# Fitting a minibinder to a CBS domain protein

A phenylalanine on one of the target's helices marks this site, with small nonpolar side chains beside it and arginines nearby. The target is a CBS domain-containing protein from Thermofilaceae, and the binder is a helical minibinder of 87 residues.

Target sequence: MNVKSLTSREPIVVEIGTPLRVAAQIMVKEKIGFLPIVSPSDHRRVLGVISERDFVRAFAQHRGLDDLNVEDVGTMEGLVKIREDEEVSKAAQLMLEHNVRHLIVVDKNDKLVGVVSLRDIVKIEEILEHRSKS

Starting binder: MSEEEEVVERLENIDPEDFKIILELLEQLAEELPLSEEDREFIIKLKKADLVDVRSKKFLKRIYRFVKKILKEEADEIWNFVKERRQ

Folding the sequences together gives this model.
């Protein structure tokens, strides 16, 4: 099974320069823990990522939501990406190697296609396991 | 002054609506982790807490310690998941 089959078709994103509070509100409202940070001129060009862990870490470091943008808190370098045509097992391996729970999914032109999470992988593995044991 | 005391002091002054948002994100993150019974009971308390009650220094210290614990455990969870699938 490839990553494309697990990928959400239209990931929720935020533009660089988005206030940190706005990103936090999106995560709560949509019940998601991970947002690609994208270029305002091309929402398929990923510049960084921000996760629930980034907010929790900022909280532990007594950083509030005032006067900060997503790029001040998120990861803007060393992004972990996977091609949509890769196997799901490769996605799991990358998550382990880089200690991340989400990956940016890209096409052959390095453009954002979606996001895949460890939770997505666990769900599909459980479904496949039930079908093979039936 | 310890790092914990500095953080607690700043948390006492954070905008209550921002604090609420951060707590909801903490809860979302914690739901994906293998929590002890004590930590699970704390999350339940946190969900029920009035914003006025969460401003006490005792409560803020408990939240800070919980956050530090959660941040340490994420790598172990991912590793355990991969090990379980390979066995």
């Amino acid at each position: 099974m490839n990553v494309k089959s697990l990928t959400s078709r239209e990931p929720i994103v935020v533009e660089i320069g988005t206030p940190l509070r706005v990103a936090a509100q999106i995560m709560v409202k949509e019940k998601i823990g991970f947002l690609p940070i994208v270029s305002p001129s091309d929402h398929r060009r990923v510049l960084g990522v921000i996760s629930e862990r980034d907010f929790v870490r900022a909280f532990a470091q007594h950083r509030g939501l005032d006067d900060l943008n997503v790029e001040d808190v998120g990861t803007m370098e060393g992004l972990v990406k996977i091609r949509e045509d890769e196997e799901v097992s490769k996605a799991a391996q990358l998550m382990l190697e880089h200690n991340v729970r989400h990956l940016i999914v890209v096409d052959k032109n390095d453009k954002l296609v979606g996001v895949v999470s460890l939770r997505d992988i666990v769900k599909i593995e459980e479904i496949l396991e039930h079908r093979s044991k039936s | 002054m310890s790092e914990e005391e500095e953080v607690v002091e700043r948390l006492e002054n954070i905008d209550p609506e921002d604090f609420k948002i951060i707590l909801e994100l903490l809860e979302q993150l914690a739901e994906e982790l293998p929590l002890s019974e004590e930590d699970r009971e704390f999350i339940i308390k946190l969900k029920k807490a009035d914003l006025v009650d969460v401003r006490s220094k005792k409560f803020l210290k408990r939240i800070y310690r919980f956050v530090k614990k959660i941040l340490k455990e994420e790598a172990d969870e991912i590793w355990n998941f991969v090990k379980e699938r390979r066995q």

All structures, and all verdicts on binding, come from computation rather than measurement. Each mutant is compared with the parent sequence, the best design so far. Swaps and numbered positions belong to the binder, while names such as F59, that phenylalanine, belong to the target.

## The edges of the site

Problem: A mutant swaps F to H at position 19, I to L at 78 and R to Y at 85. The old residues touch, respectively, F59; L96, R101 and L118; and E125 and E129. What does this do to predicted binding?

Solution: It weakens it. The histidine still meets F59, but the leucine touches only N99 and the tyrosine moves to S89 and A92. Losing nonpolar packing and the arginine's salt bridges probably costs more than these contacts return.

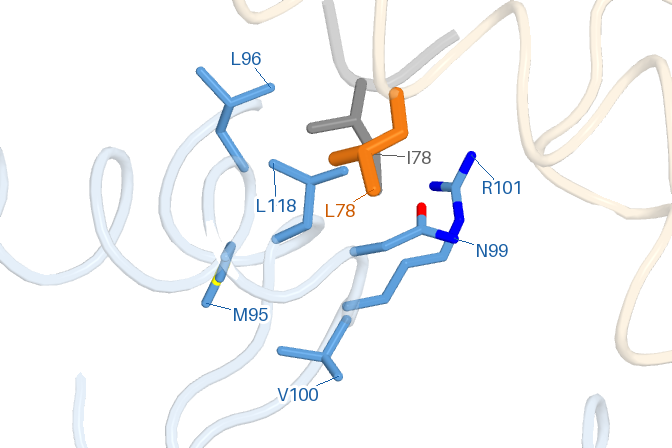
I to L at position 78 near target L96, N99, R101 and L118, with the old side chain gray, the new one orange and target residues blue. Dashes in these pictures mark polar contacts in a single prediction; the discussion ignores those that don't recur across predictions.

Problem: The swaps are D to E at position 18, I to L at 21 and L to I at 71. The aspartate pairs with R21, the isoleucine touches A24 and Q25, and the leucine lies against V56 and R57. Would they be expected to raise or lower binding?

Solution: Neither; it likely stays about level. The glutamate hydrogen-bonds to the L65 backbone while binder position 15 takes over R21. Position 21 shifts to Q25 and L65, and 71 keeps its partners. Similar chemistry seems to allow an even trade.

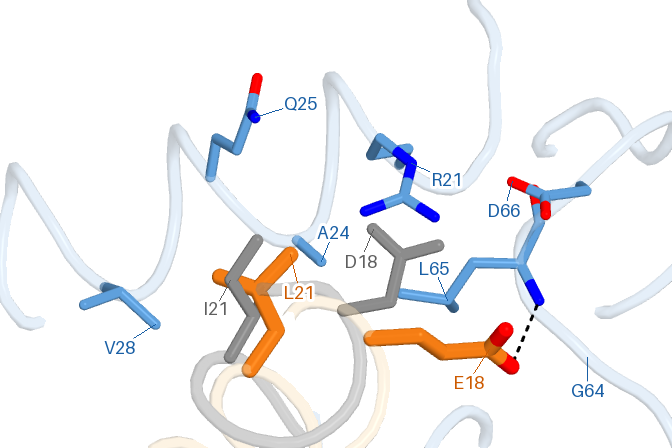
D to E at position 18 and I to L at 21, near target R21, Q25 and L65.

## The surface around V56

Problem: Take E to I at position 3, Q to I at 28 and L to Y at 29. Position 3 has no steady partner, the glutamine hydrogen-bonds to E52 and the I32 backbone, and the leucine touches V56. Should I expect binding to change?

Solution: Yes, for the worse, and no reliable complex is predicted. Isoleucine cannot make the glutamine's hydrogen bonds, and tyrosine may crowd V56, but neither cause is isolated.

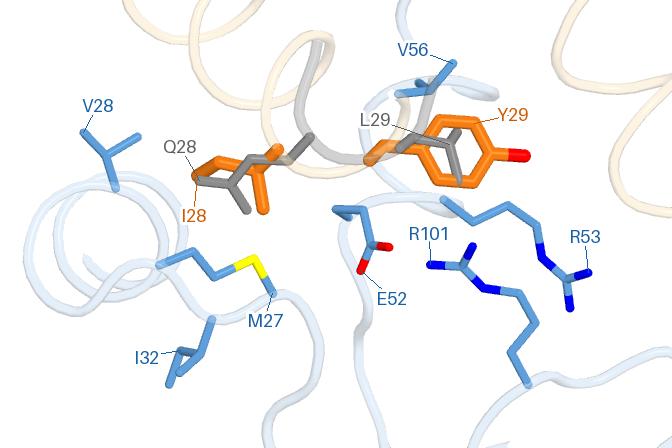
Q to I at position 28 and L to Y at 29, near target I32, E52 and V56.

Problem: A mutant has I to Y at position 22, L to V at 26 and L to P at 71. The isoleucine touches F59, and both leucines touch V56. True or false: predicted binding strengthens.

Solution: False; it gets much weaker, and the binder's placement is uncertain. Proline may disrupt helix 5, while the other swaps may spoil the fit by changing side-chain size.

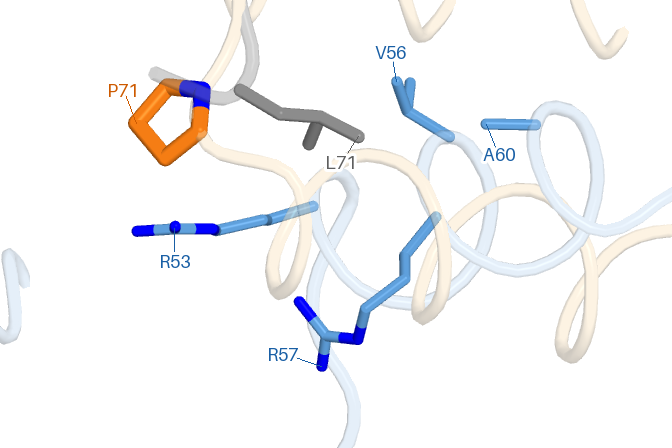
L to P at position 71, with the mutant laid onto the earlier pose near target V56 and R57.

Problem: What do I to Q at position 21 and L to E at 71 do to predicted binding? The old side chains rest on A24 and Q25, and on V56 and R57, respectively.

Solution: They weaken it sharply, leaving no trustworthy pose. Making two packing residues polar at once may be too costly, though either swap could be responsible.

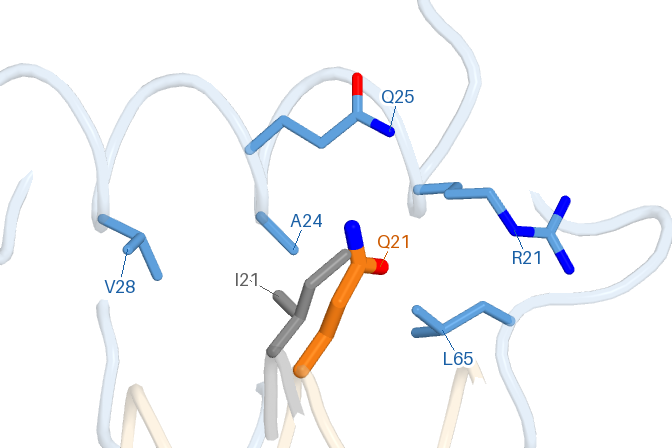
I to Q at position 21, near target A24, Q25 and V28.

Problem: Consider V to M at position 67, E to M at 73 and W to F at 79. The valine touches V56, F59 and A60, the glutamate has no steady partner, and the tryptophan touches L96. Would binding be expected to rise or fall?

Solution: Rise, most likely, and this mutant becomes the parent sequence. Position 67 keeps its partners, the backbone at 73 hydrogen-bonds to R53, and the phenylalanine reaches L118 and V122. A better fit to both nonpolar patches is plausible, although some contacts with F59 and V56 disappear elsewhere.

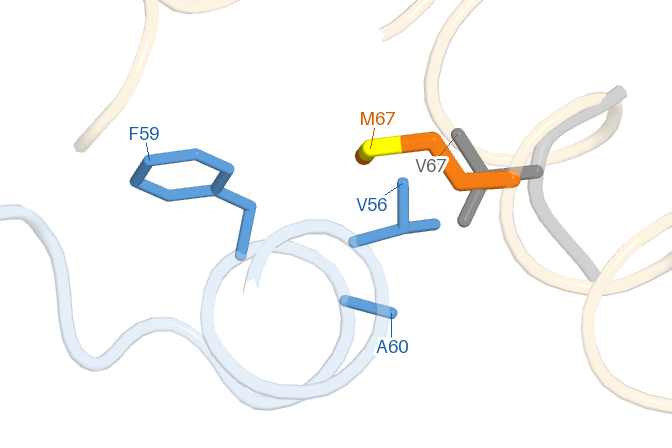
V to M at position 67, near target V56, F59 and A60.

Problem: Next come E to T at position 6, which hydrogen-bonds to H62, and M to L at 67, which lies against V56, F59 and A60. Should I expect binding to stay intact?

Solution: No; predicted binding falls steeply, with no dependable pose. Leucine's branched end may fit where valine and methionine sit less well than they do, though the swap at 6 could also contribute.

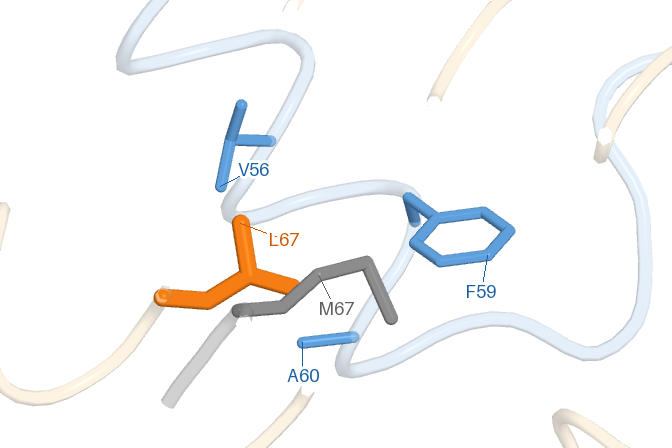
M to L at position 67, near target V56, F59 and A60.

## Helix 6 and the polar contacts

Problem: The swaps are E to N at position 24, D to S at 76 and V to A at 82. The old residues touch V28, graze L96, and contact L118 and V122, respectively. True or false: predicted binding strengthens.

Solution: False; it is essentially unchanged. Positions 24 and 76 keep their contacts. The alanine retains only V122, but position 78 picks up L118 and position 86 pairs with E125, perhaps compensating.

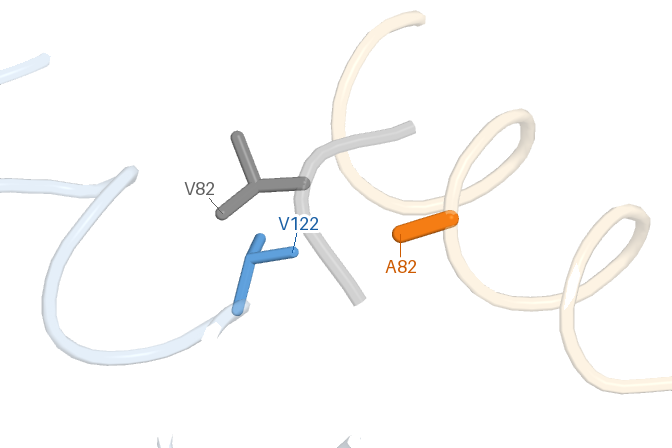
V to A at position 82 beside target V122, with the old binder laid onto the new pose.

Problem: What do E to G at position 6 and F to M at 79 do to predicted binding? The glutamate hydrogen-bonds to H62, and the phenylalanine touches L118 and V122.

Solution: Nothing notable; it holds steady. Glycine only brushes H62, and methionine settles on L96 and L118, apparently an adequate nonpolar substitute. The H62 bond looks dispensable, which casts more suspicion on the earlier leucine at 67.

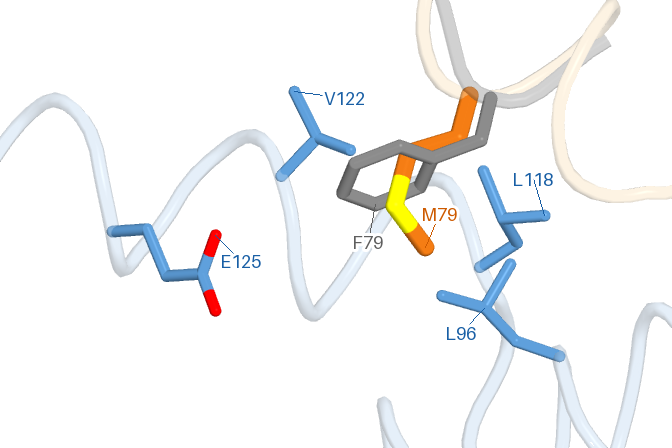
F to M at position 79, near target L96, L118 and V122.

Problem: A mutant has Q to H at position 28, L to D at 71 and V to L at 82. The glutamine hydrogen-bonds to E52 and the M27 and I32 backbones, the leucine touches V56 and R57, and the valine touches L118 and V122. Would binding be expected to rise or fall?

Solution: Rise, most likely, so all three are carried forward. Histidine hydrogen-bonds to E52 and the K31 backbone, aspartate forms salt bridges with R53 and R57, and the new leucine keeps the valine's partners. Charge pairing may help, although glutamate at 71 appeared in a much poorer mutant, so side-chain length or the accompanying swaps presumably matter.

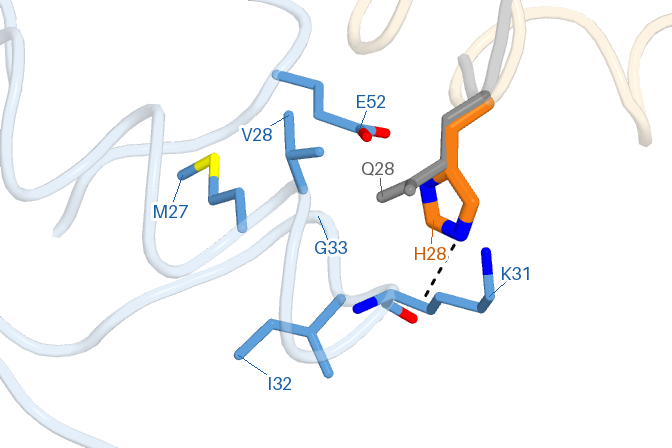
Q to H at position 28, near target K31, I32 and E52.

Problem: Now take H to Q at position 28, D to L at 71, M to D at 73 and L to V at 82. The old residues engage, respectively, K31, I32 and E52; R53 and R57; R53 and N99, faintly; and L118 and V122. Should I expect binding to change?

Solution: Yes, for the worse. Glutamine regains its former bonds, position 71 loses both salt bridges, and valine holds only L118. Undoing the previous three swaps probably matters, but the aspartate at 73, which grazes R53 and R101, complicates the comparison.

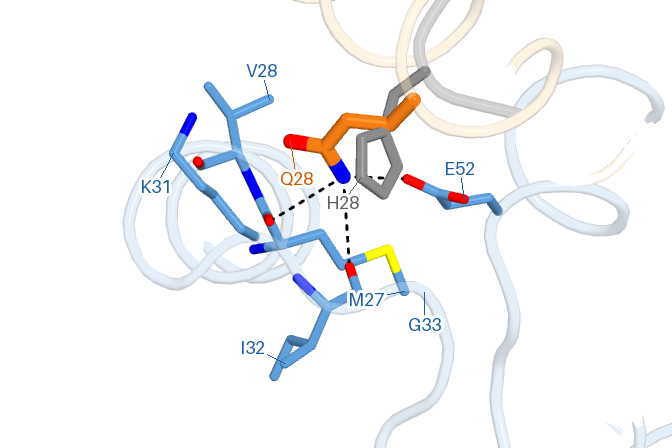
H to Q at position 28, near target M27, K31, I32 and E52.

## Helix 2 and the surroundings of F59

Problem: The swaps are I to L at position 22, L to M at 25 and 29, and E to S at 74. The old residues touch, respectively, F59; A24, M27, V28 and F55; E52 and V56; and N99, lightly. True or false: predicted binding strengthens.

Solution: True, and this is the new parent sequence. Position 25 trades V28 for E52, and 29 adds R53, while 22 and 74 keep their partners. Flexible methionines may suit a surface where nonpolar groups meet long charged side chains.

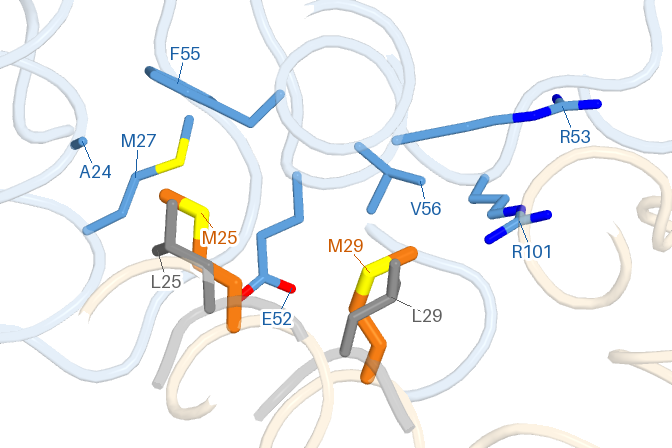
L to M at positions 25 and 29, near target M27, E52, R53, F55 and V56.

Problem: What do I to L at position 14 and E to D at 32 do to predicted binding? The isoleucine touches F59 and R63, and the glutamate pairs with R119.

Solution: They strengthen it, and both are kept. Leucine touches only F59, aspartate preserves the salt bridge, and position 21 now reaches F59 too. Packing around that ring may improve, but the contacts do not clearly explain the gain.

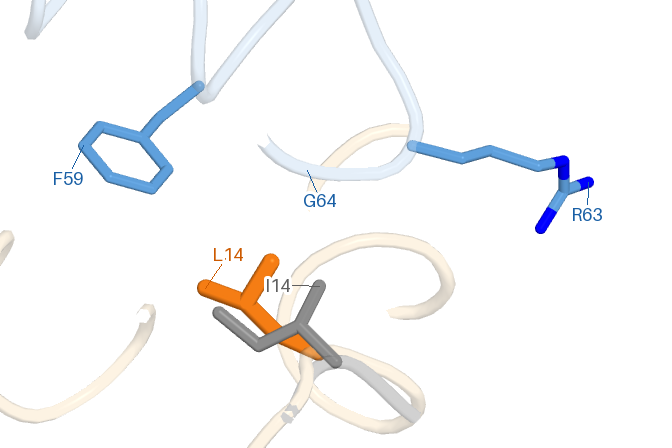
I to L at position 14, near target F59 and R63.

Problem: Consider L to Y at position 33, I to V at 70 and D to E at 76. The leucine grazes R101, the backbone at 70 hydrogen-bonds to R101, and the aspartate grazes L96. Would binding be expected to rise or fall?

Solution: Neither; it likely stays much the same. Tyrosine finds no steady partner, and glutamate still skims L96. Valine touches V56, perhaps offsetting the lost backbone bond.

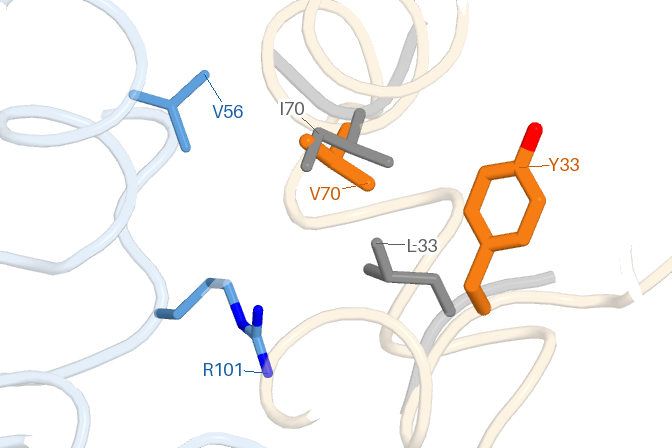
I to V at position 70 and L to Y at 33, near target V56 and R101.

Problem: A mutant has M to F at position 25, I to N at 70 and L to I at 82. The methionine touches A24, M27, E52 and F55, the backbone at 70 binds R101, and the leucine touches L118, R119 and V122. Should I expect binding to change?

Solution: Yes, for the worse, even though phenylalanine adds V28 and F59 and asparagine adds a hydrogen bond to R101. Isoleucine keeps only V122, and position 79 loses L96 and I121. Looser packing along helix 6, or crowding at 25, may outweigh the additions.

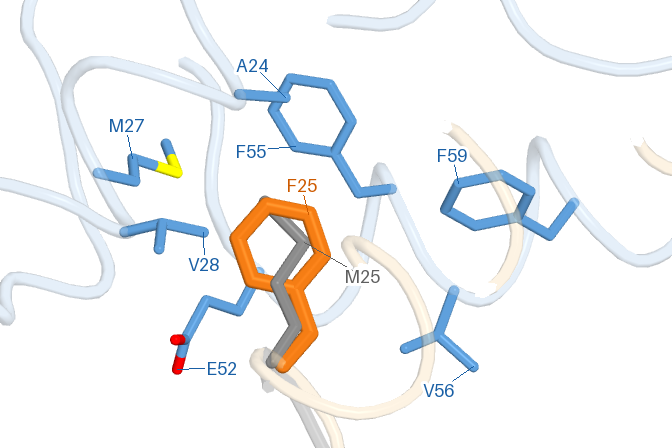
M to F at position 25, near target M27, V28, F55 and F59.

Problem: The swaps are D to K at position 18, F to K at 79 and R to Y at 86. The aspartate pairs with R21, the phenylalanine touches L96, L118, I121 and V122, and the arginine pairs with E129. True or false: predicted binding strengthens.

Solution: False; it gets far weaker, and the binder shifts. Lysine at 18 pairs with D66, lysine at 79 retains only L96, and tyrosine meets S89, A92 and E125. Charging a nonpolar contact while breaking the original salt bridges is a likely explanation.

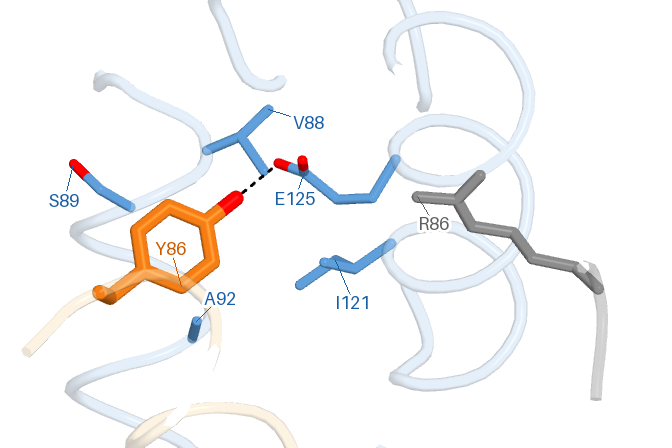
R to Y at position 86 near target S89, A92 and E125, with the old binder laid onto the new pose.

Problem: What do V to L at position 7 and L to W at 14 do to predicted binding? The old side chains touch A60 and F59, respectively.

Solution: They weaken it. Position 7 keeps A60, while tryptophan keeps F59, adds R63 and G64, and hydrogen-bonds to the H62 and R63 backbones. However, position 21 loses A24 and F59, suggesting that the extra bulk displaces helix 2.

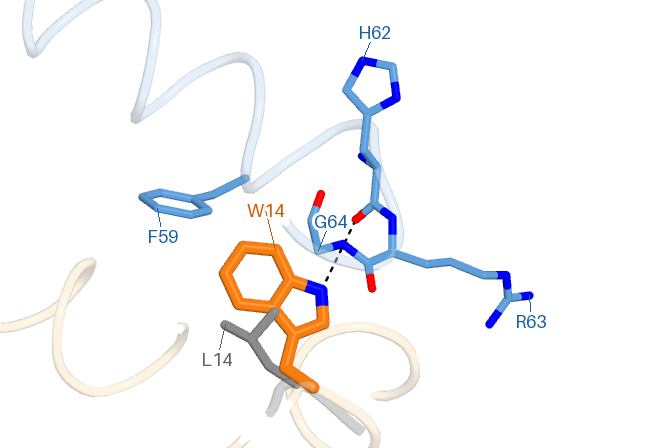
L to W at position 14, near target F59, H62, R63 and G64.

## The whole interface

The best design is the mutant that introduced leucine at 14 and aspartate at 32. Its modelled interface is confident, and it is predicted to bind far better than the start.

Final binder: MSEEEEVVERLENLDPEDFKILLEMLEHMAEDLPLSEEDREFIIKLKKADLVDVRSKKFLKRIYRFMKKIDKMSADEIFNFLKERRQ

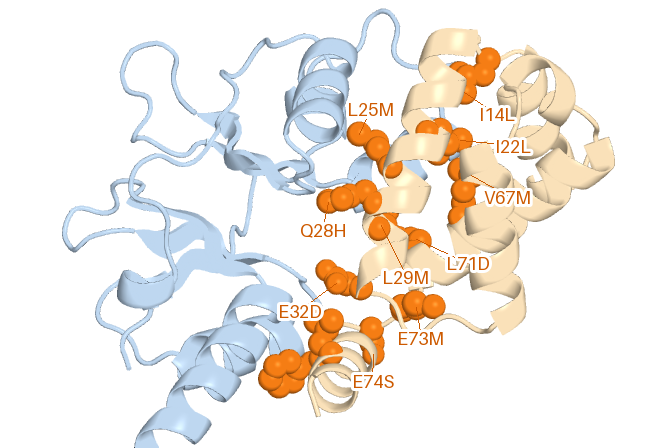
The final complex, with the target pale blue, the binder pale orange and side chains that differ from the start shown as orange spheres.

Because swaps were tested in groups, individual preferences remain inferences. The predictions favor covering two nonpolar patches. Around F55, V56 and F59, they favor leucine at positions 14 and 22, isoleucine at 21, and methionine at 25, 29 and 67. Across L96, L118, I121 and V122, they favor isoleucine at 78, phenylalanine or methionine at 79, and leucine at 82.

The polar border calls for matching partners: a hydrogen-bonding side chain such as histidine at 28 for E52, acids at 18 for R21, at 32 for R119 and at 71 for R53 and R57, and arginine at 86 for E129.

The predictions argue against bulky rings at 14, 22, 25 and 29, leucine at 67, proline at 71 and lysine at 79, and against giving up the terminal arginines' salt bridges. Extra contacts at one position appear to help little if neighboring residues lose their packing.